# Tuning a minibinder against a DUF3568 family protein

The target is a DUF3568 family protein from Francisellaceae, possibly just one domain of it. The site is a face of strands bearing I44, Y82, I101 and Y111 alongside charged side chains and neighbouring loops.

Target sequence: MKNMKILTLCLITALVLSACSNNSSLAEDLNSTSKSVVNFINGIFSAEIDNTSVQSVYNATKLALNNNGNYDIKKSDIKDGYAEISGIVKSNKDPFEIKMIKSNNDIINMYIKIGTFGDKQASVNLLSDVRNILGL

Starting minibinder, 66 residues: MTELERQLIEAQATLARLRAEADEAKQQGASKEVLERLKNLLDAIFETVFYIQYLKYKIAEEKANQ

Computed backbone of the complex, before any changes:
Amino acid sequence: MKNMKILTLCLITALVLSACSNNSSLAEDLNSTSKSVVNFINGIFSAEIDNTSVQSVYNATKLALNNNGNYDIKKSDIKDGYAEISGIVKSNKDPFEIKMIKSNNDIINMYIKIGTFGDKQASVNLLSDVRNILGL
Amino acid sequence: MTELERQLIEAQATLARLRAEADEAKQQGASKEVLERLKNLLDAIFETVFYIQYLKYKIAEEKANQ
């Protein structure tokens, strides 16, 4: 069942911890204890945010990045159903990239890659700031 | 099968290949060449993960409009 194996490994909207397939220090730094649905695989921090919209998450993310002060937004774009924000981490000039997309009803899938190989702690902190702005 | 569904299957196969290549690169040590390859693989994985979710969203949108 080739498609089922691929879907099992790749599903972001499920609470699937696939870090063992990678076993890198980035993949093993999963933090799911304080957030709704989160994982950290291949340097990508993934989360679901309930009871919100792409527009709200996009606005909150831009505000969180600006309030933090360590991010220089170079590109931001929002469409119907999805959005992206990217730029530079000021302290080390590494790239960051954030993407979000509507899943079902009021659920938004958010994907965060801060730094060249992914920075789990920075990603957790950003998500926390976004959730605080949204009141979620 | 729609074109969107065909693209989804292809993207899922691409993601599986990229993750396998990243696992191989991780085992090759920390030379400059290997780290650059791993960087490019992780960037491609990020784009592919999002593209897969985008295709799922478009497929769901297409079905809702039928």
């Amino acid at each position: 069942m080739k498609n089922m194996k691929i879907l099992t490994l790749c599903l972001i909207t499920a609470l699937v911890l696939s870090a063992c397939s990678n076993n890198s220090s980035l993949a093993e730094d999963l933090n799911s204890t304080s957030k709704s649905v989160v994982n950290f695989i291949n340097g990508i921090f993934s989360a679901e945010i309930d009871n919100t919209s792409v527009q709200s998450v996009y606005n909150a993310t831009k505000l969180a990045l600006n309030n933090n002060g360590n991010y220089d937004i170079k590109k931001s774009d929002i469409k119907d159903g999805y959005a992206e924000i990217s730029g530079i981490v000021k302290s080390n000039k590494d790239p960051f990239e954030i993407k979000m997309i509507k899943s079902n009803n009021d659920i938004i899938n958010m994907y965060i890659k801060i730094g060249t190989f992914g920075d789990k702690q920075a990603s957790v902190n950003l998500l926390s700031d976004v959730r605080n702005i949204l009141g979620l | 099968m729609t074109e969107l569904e065909r693209q989804l299957i292809e993207a899922q196969a691409t993601l599986a290949r990229l993750r396998a290549e990243a696992d191989e690169a991780k085992q090759q040590g920390a030379s400059k060449e290997v780290l650059e390859r791993l960087k490019n693989l992780l960037d491609a994985i990020f784009e592919t993960v999002f593209y897969i979710q985008y295709l799922k969203y478009k497929i769901a949108e297409e079905k809702a409009n039928q």

The binder meets the target mostly through its second helix. Each step alters the running best, and every replacement is in the binder. All structures and binding outcomes here are computed, and none is an experimental measurement.

## Step 1: I45F and F46Y

On helix 2, I45 rests against target N42, while F46 lies among target I44, E97, K99, Y111 and K113. The pair is strongly disfavored by the calculation. No reliable pose emerges. Extra bulk at 45 or a hydroxyl at 46 may crowd the centre of the interface.

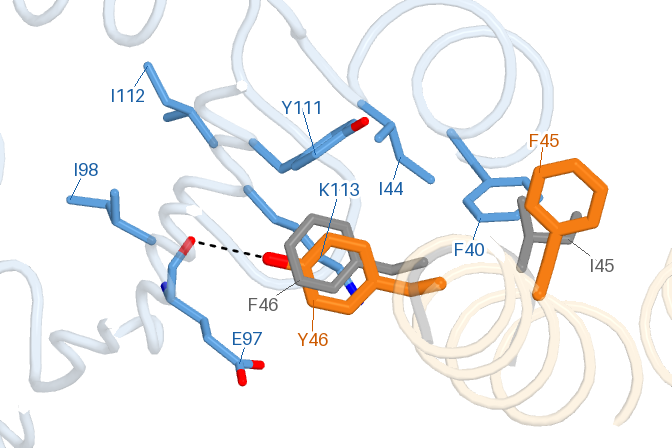
F46Y and I45F near target I44, E97, Y111 and K113, with old side chains gray, new ones orange and target residues blue. Throughout, dashed lines are the polar contacts of just the one model drawn; the discussion ignores those that don't recur across predictions.

## Step 2: D23L and Y57S

D23, on helix 1, has no lasting target contact, whereas Y57, on helix 2, leans on target I101 and K102. The variant comes out behind in the prediction. The binder shifts, L23 stays free, and S57 only grazes target K102 and S103. Serine is probably too short to cover I101.

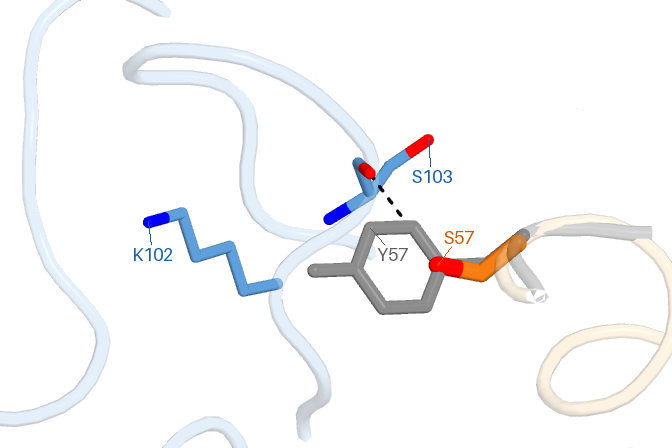
Y57S beside target K102 and S103.

## Step 3: Q12V and E47I

Q12 sits on helix 1, off the interface. E47, on helix 2, forms a salt bridge with target K99 but is also near the like-charged E97. Predicted binding is reduced. The pose moves and neither new residue holds a contact. Isoleucine may be a poor neighbour for this charged patch.

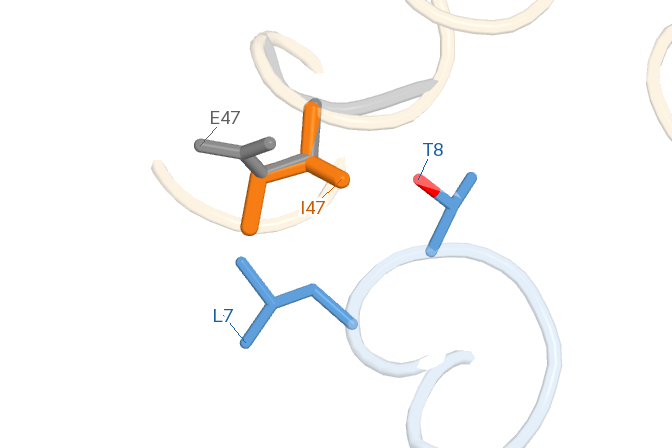
E47I with target L7 and T8.

## Step 4: L35Y and Q53I

Along helix 2, L35 touches the target's loop residue F117, and Q53 lies against target Y111. The calculation heavily disfavors the result and finds no dependable pose. A larger ring at 35 or a branched side chain at 53 could disturb the fit.

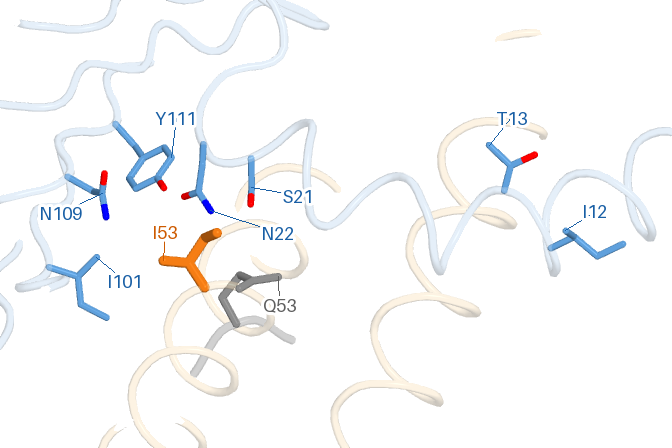
Q53I near target I101, N109 and Y111.

## Step 5: E47D and F50Y

E47 pairs with target K99, and F50 nestles among target Y82, K99, M100, I101 and Y111. This design falls behind in the prediction. D47 keeps both the salt bridge and the nearby like charge. Y50 gains a hydrogen bond to the M100 backbone but loses Y82, so the hydroxyl may cost more in packing than it returns.

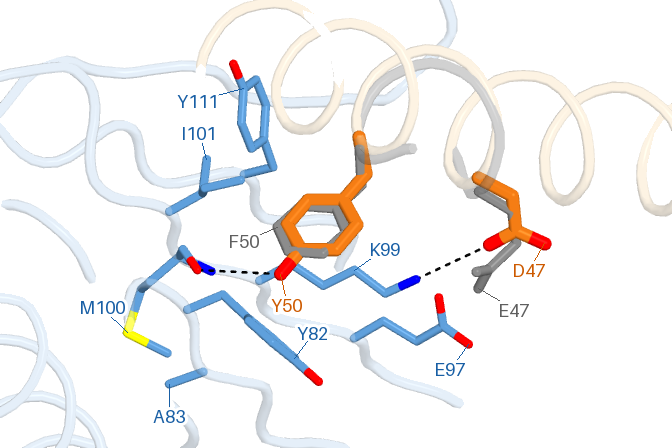
F50Y and E47D among target Y82, E97, K99, M100, I101 and Y111.

## Step 6: L15M and L38F

L15, on helix 1, does not engage the target, while L38, on helix 2, contacts target F117. Predicted binding is greatly reduced. M15 remains uninvolved and F38 still meets F117, so the contacts do not explain the drop.

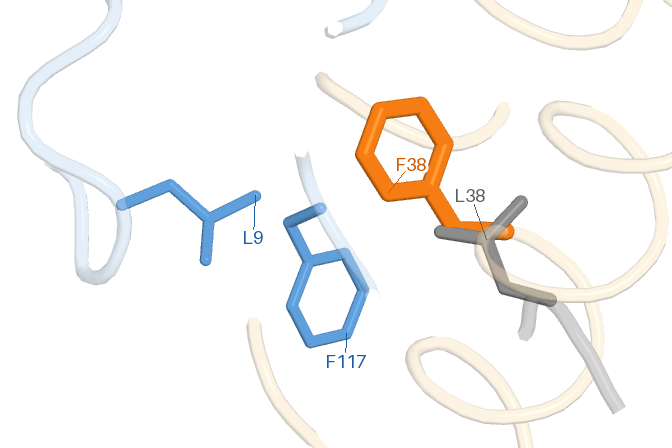
L38F with target L9 and F117.

## Step 7: V49S and Y57M

V49, midway along helix 2, sits against target Y111, and Y57 covers target I101 and K102. The variant comes out far behind in the prediction. M57 keeps those partners and adds G81, but S49 loses Y111. The binder also moves, breaking the hydrogen bond from its R19 to target N42. Removing nonpolar surface beside Y111 is a plausible cause.

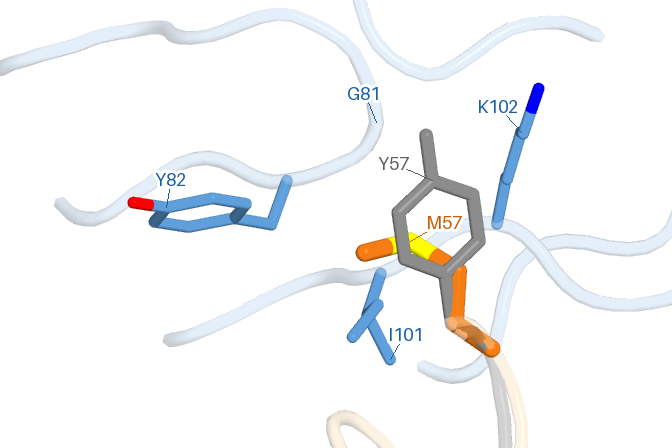
Y57M near target G81, Y82, I101 and K102.

## Step 8: F46I and V49S

F46 spans the target patch from I44 to K113, and both it and V49 touch target Y111. These replacements are strongly disfavored by the calculation. The model cannot place the binder with confidence, probably because shrinking both side chains strips away central packing.

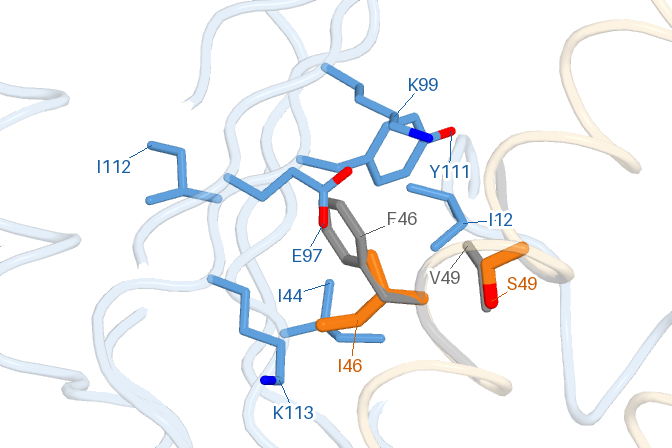
F46I and V49S against target I44, E97, K99, Y111 and K113.

## Step 9: L15Q and K56E

Neither L15 on helix 1 nor K56 on helix 2 steadily touches the target. Predicted binding is sharply reduced, and no trustworthy pose remains. Lost contacts cannot account for this, though L15 might help hold the binder's own helices together.

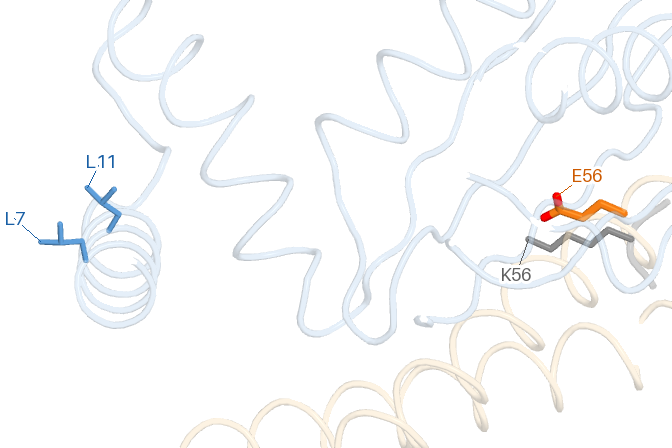
K56E with target L7 and L11.

## Step 10: K26Q and V49Q

K26, on helix 1, has no stable target partner, while V49 contacts target Y111. The prediction puts this variant far behind. In a shifted pose, Q26 stays free, and Q49 keeps Y111 and adds a hydrogen bond to target S46. Together with the serine variants, this suggests that position 49 prefers a compact nonpolar side chain.

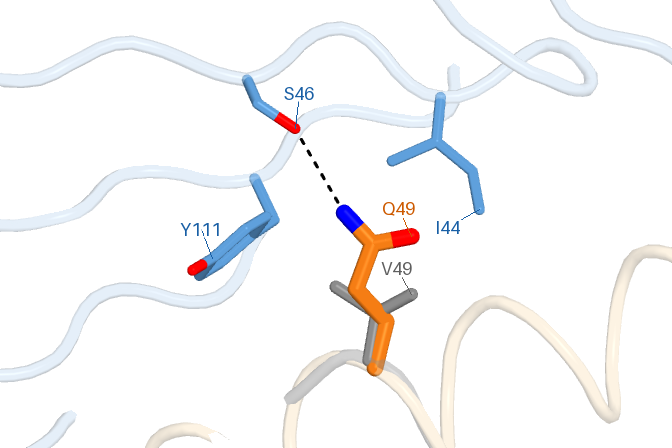
V49Q near target I44, S46 and Y111.

## Step 11: K26E and A30D

K26 and A30, the latter in the loop between the helices, both lack steady target contacts. The pair is favored by the calculation and becomes the running best. The pose shifts, yet neither acidic residue gains a partner. The contacts leave the gain unexplained, although the added negative charge might suit the target's lysines at long range.

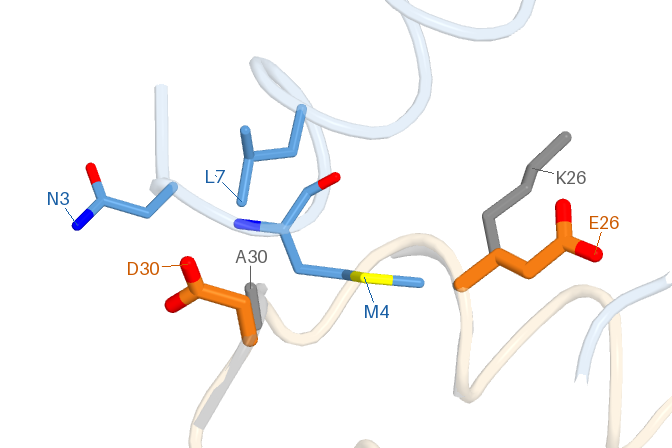
K26E and A30D with target N3, M4 and L7.

## Step 12: E47D and Q53A

E47 bridges to target K99 near E97. In the running best, Q53 touches target Y111 and hydrogen-bonds to N109. Predicted binding is improved, and both replacements carry forward. As the pose adjusts, D47 loses the salt bridge but stays near E97, while A53 keeps only Y111. Smaller side chains may let the helix settle more comfortably. E47D also appeared in the losing step 5, so its own contribution is uncertain.

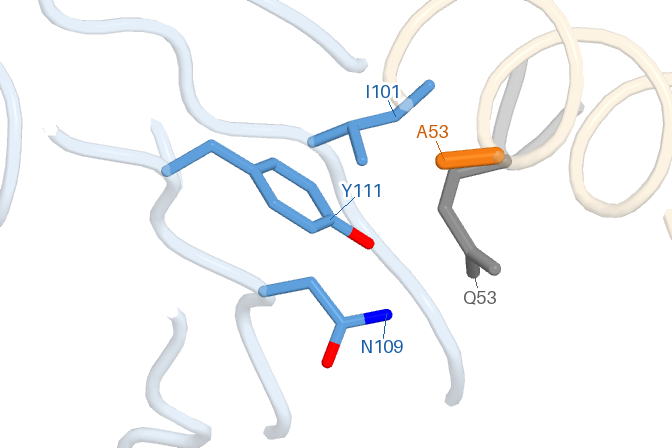
Q53A beside target I101, N109 and Y111.

## Step 13: R19Q and E26K

R19 reaches from helix 1 to hydrogen-bond with target N42, while E26 has no steady partner. The calculation disfavors the change. Q19 merely brushes target I41 and N42, and K26 just skims N42. The lost hydrogen bond, the restored lysine or both could be responsible.

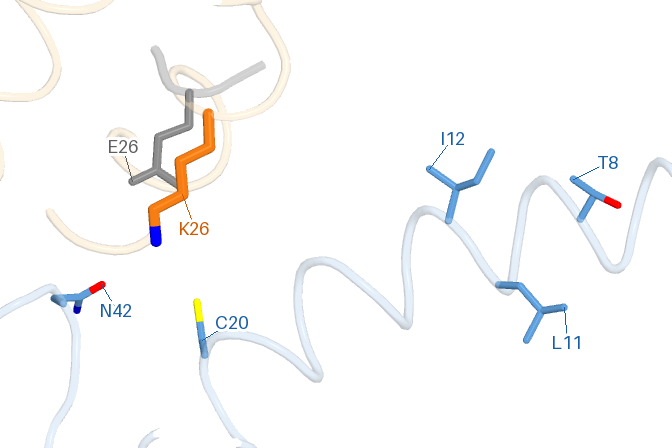
E26K near target L11, I12, C20 and N42.

## Step 14: F46W and Y54W

F46 occupies the central patch, and Y54, further along helix 2, lies on target Y82 and I101. The double tryptophan comes out behind in the prediction. W46 adds target I112 and a hydrogen bond to E97, but W54 loses Y82. Binder L35 also leaves target F117, F50 leaves M100, and D47 moves away from E97. The bigger rings probably unseat neighbouring side chains.

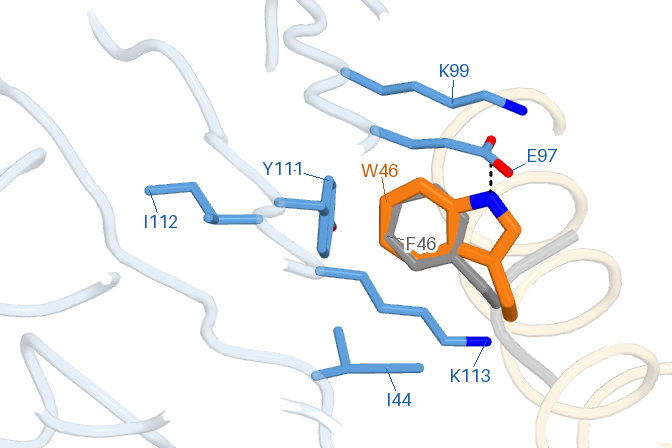
F46W among target I44, E97, K99, Y111, I112 and K113.

## Step 15: Q7K and V34N

Q7 on helix 1 and V34 on helix 2 hold no contact with the target. Predicted binding is essentially unchanged, and the running best stays. Neither new residue engages the target, which likely explains the indifference.

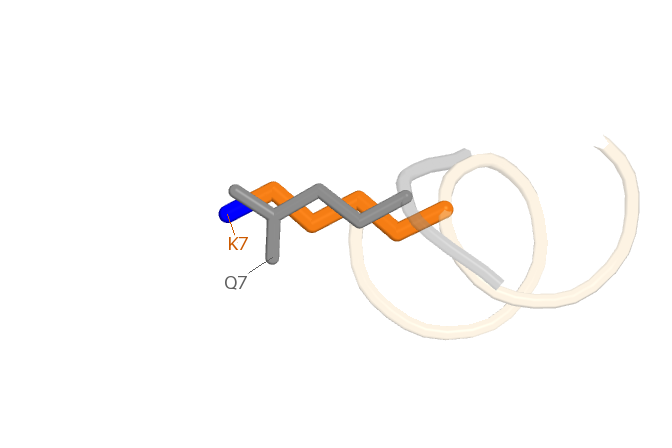
Q7K, with no target residue close enough to draw.

## Step 16: R19V and K39N

R19 hydrogen-bonds to target N42, and K39, on helix 2, lies along target T116 and F117. Predicted binding is greatly reduced. No convincing pose is found. Valine's side chain cannot hydrogen-bond and asparagine lacks lysine's long aliphatic stem, so two supports may vanish together.

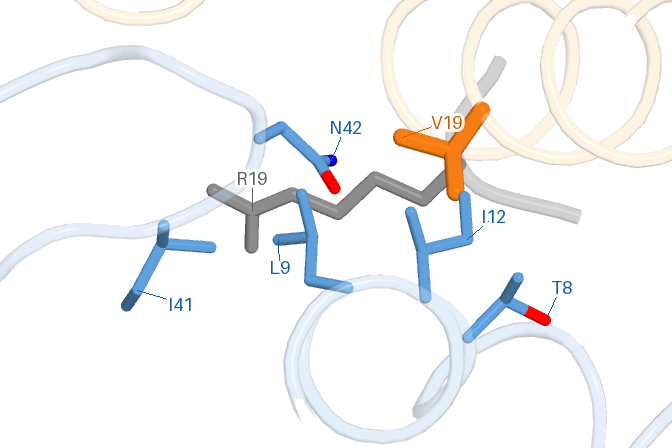
R19V near target I12, I41 and N42.

## Step 17: Q7K and E10A

Q7 and E10 sit on helix 1, clear of the target. The variant comes out about level in the prediction and is not kept. K7 and A10 make no steady contacts either, suggesting that these positions are tolerant.

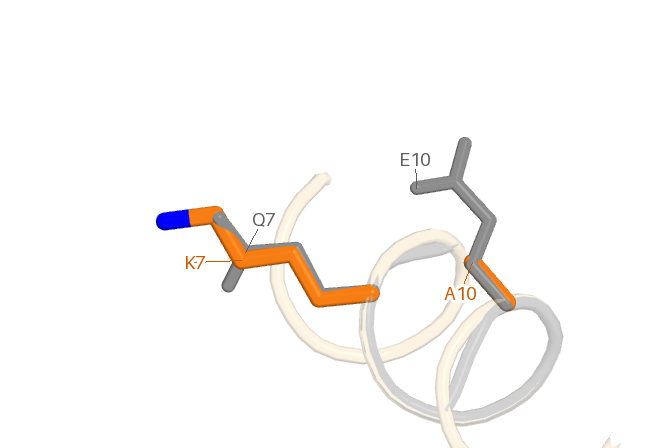
Q7K and E10A, with no target residue close enough to draw.

## What this target wants

The best design is the one from step 12, carrying K26E, A30D, E47D and Q53A. It comes out far ahead of the start in the prediction, with a confidently modelled interface.

Final sequence: MTELERQLIEAQATLARLRAEADEAEQQGDSKEVLERLKNLLDAIFDTVFYIAYLKYKIAEEKANQ

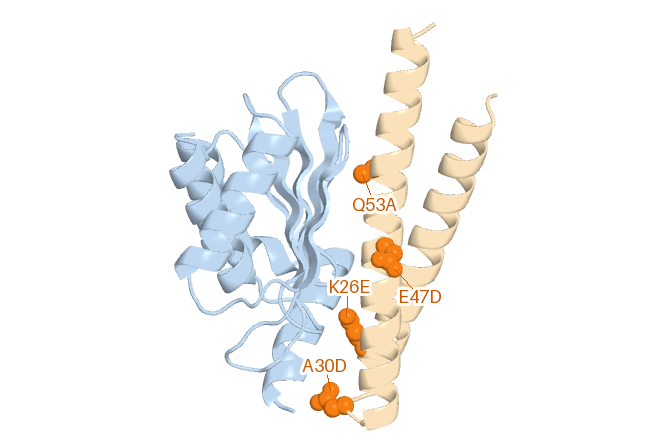
The final complex, with the target pale blue, the binder pale orange and side chains that differ from the start as orange spheres.

Because replacements came in pairs, the preferences of single positions are inferences. The predictions favor a nonpolar centre on helix 2: phenylalanine at 46 and 50 across the target's strands, with valine at 49 and alanine at 53 against target Y111. Tyrosines at 54 and 57 extend the cover over target I101, and Y57 now hydrogen-bonds to the backbone of target D80.

Toward the target's loops, the favored design keeps L35, L38, K39 and L42 around target F117, and L42 and I45 against target N42. Binder R19 hydrogen-bonds to N42, and binder D43 forms a salt bridge with target K113. Aspartate is accepted at 47 even without a salt bridge, and acidic residues at 26 and 30 are favored as a pair.

The predictions argue against larger aromatics in the interface, polar residues at 49, and shortening R19 or Y57. A new hydrogen bond is no guarantee of better predicted binding, and even a position without target contacts, such as L15, deserves caution.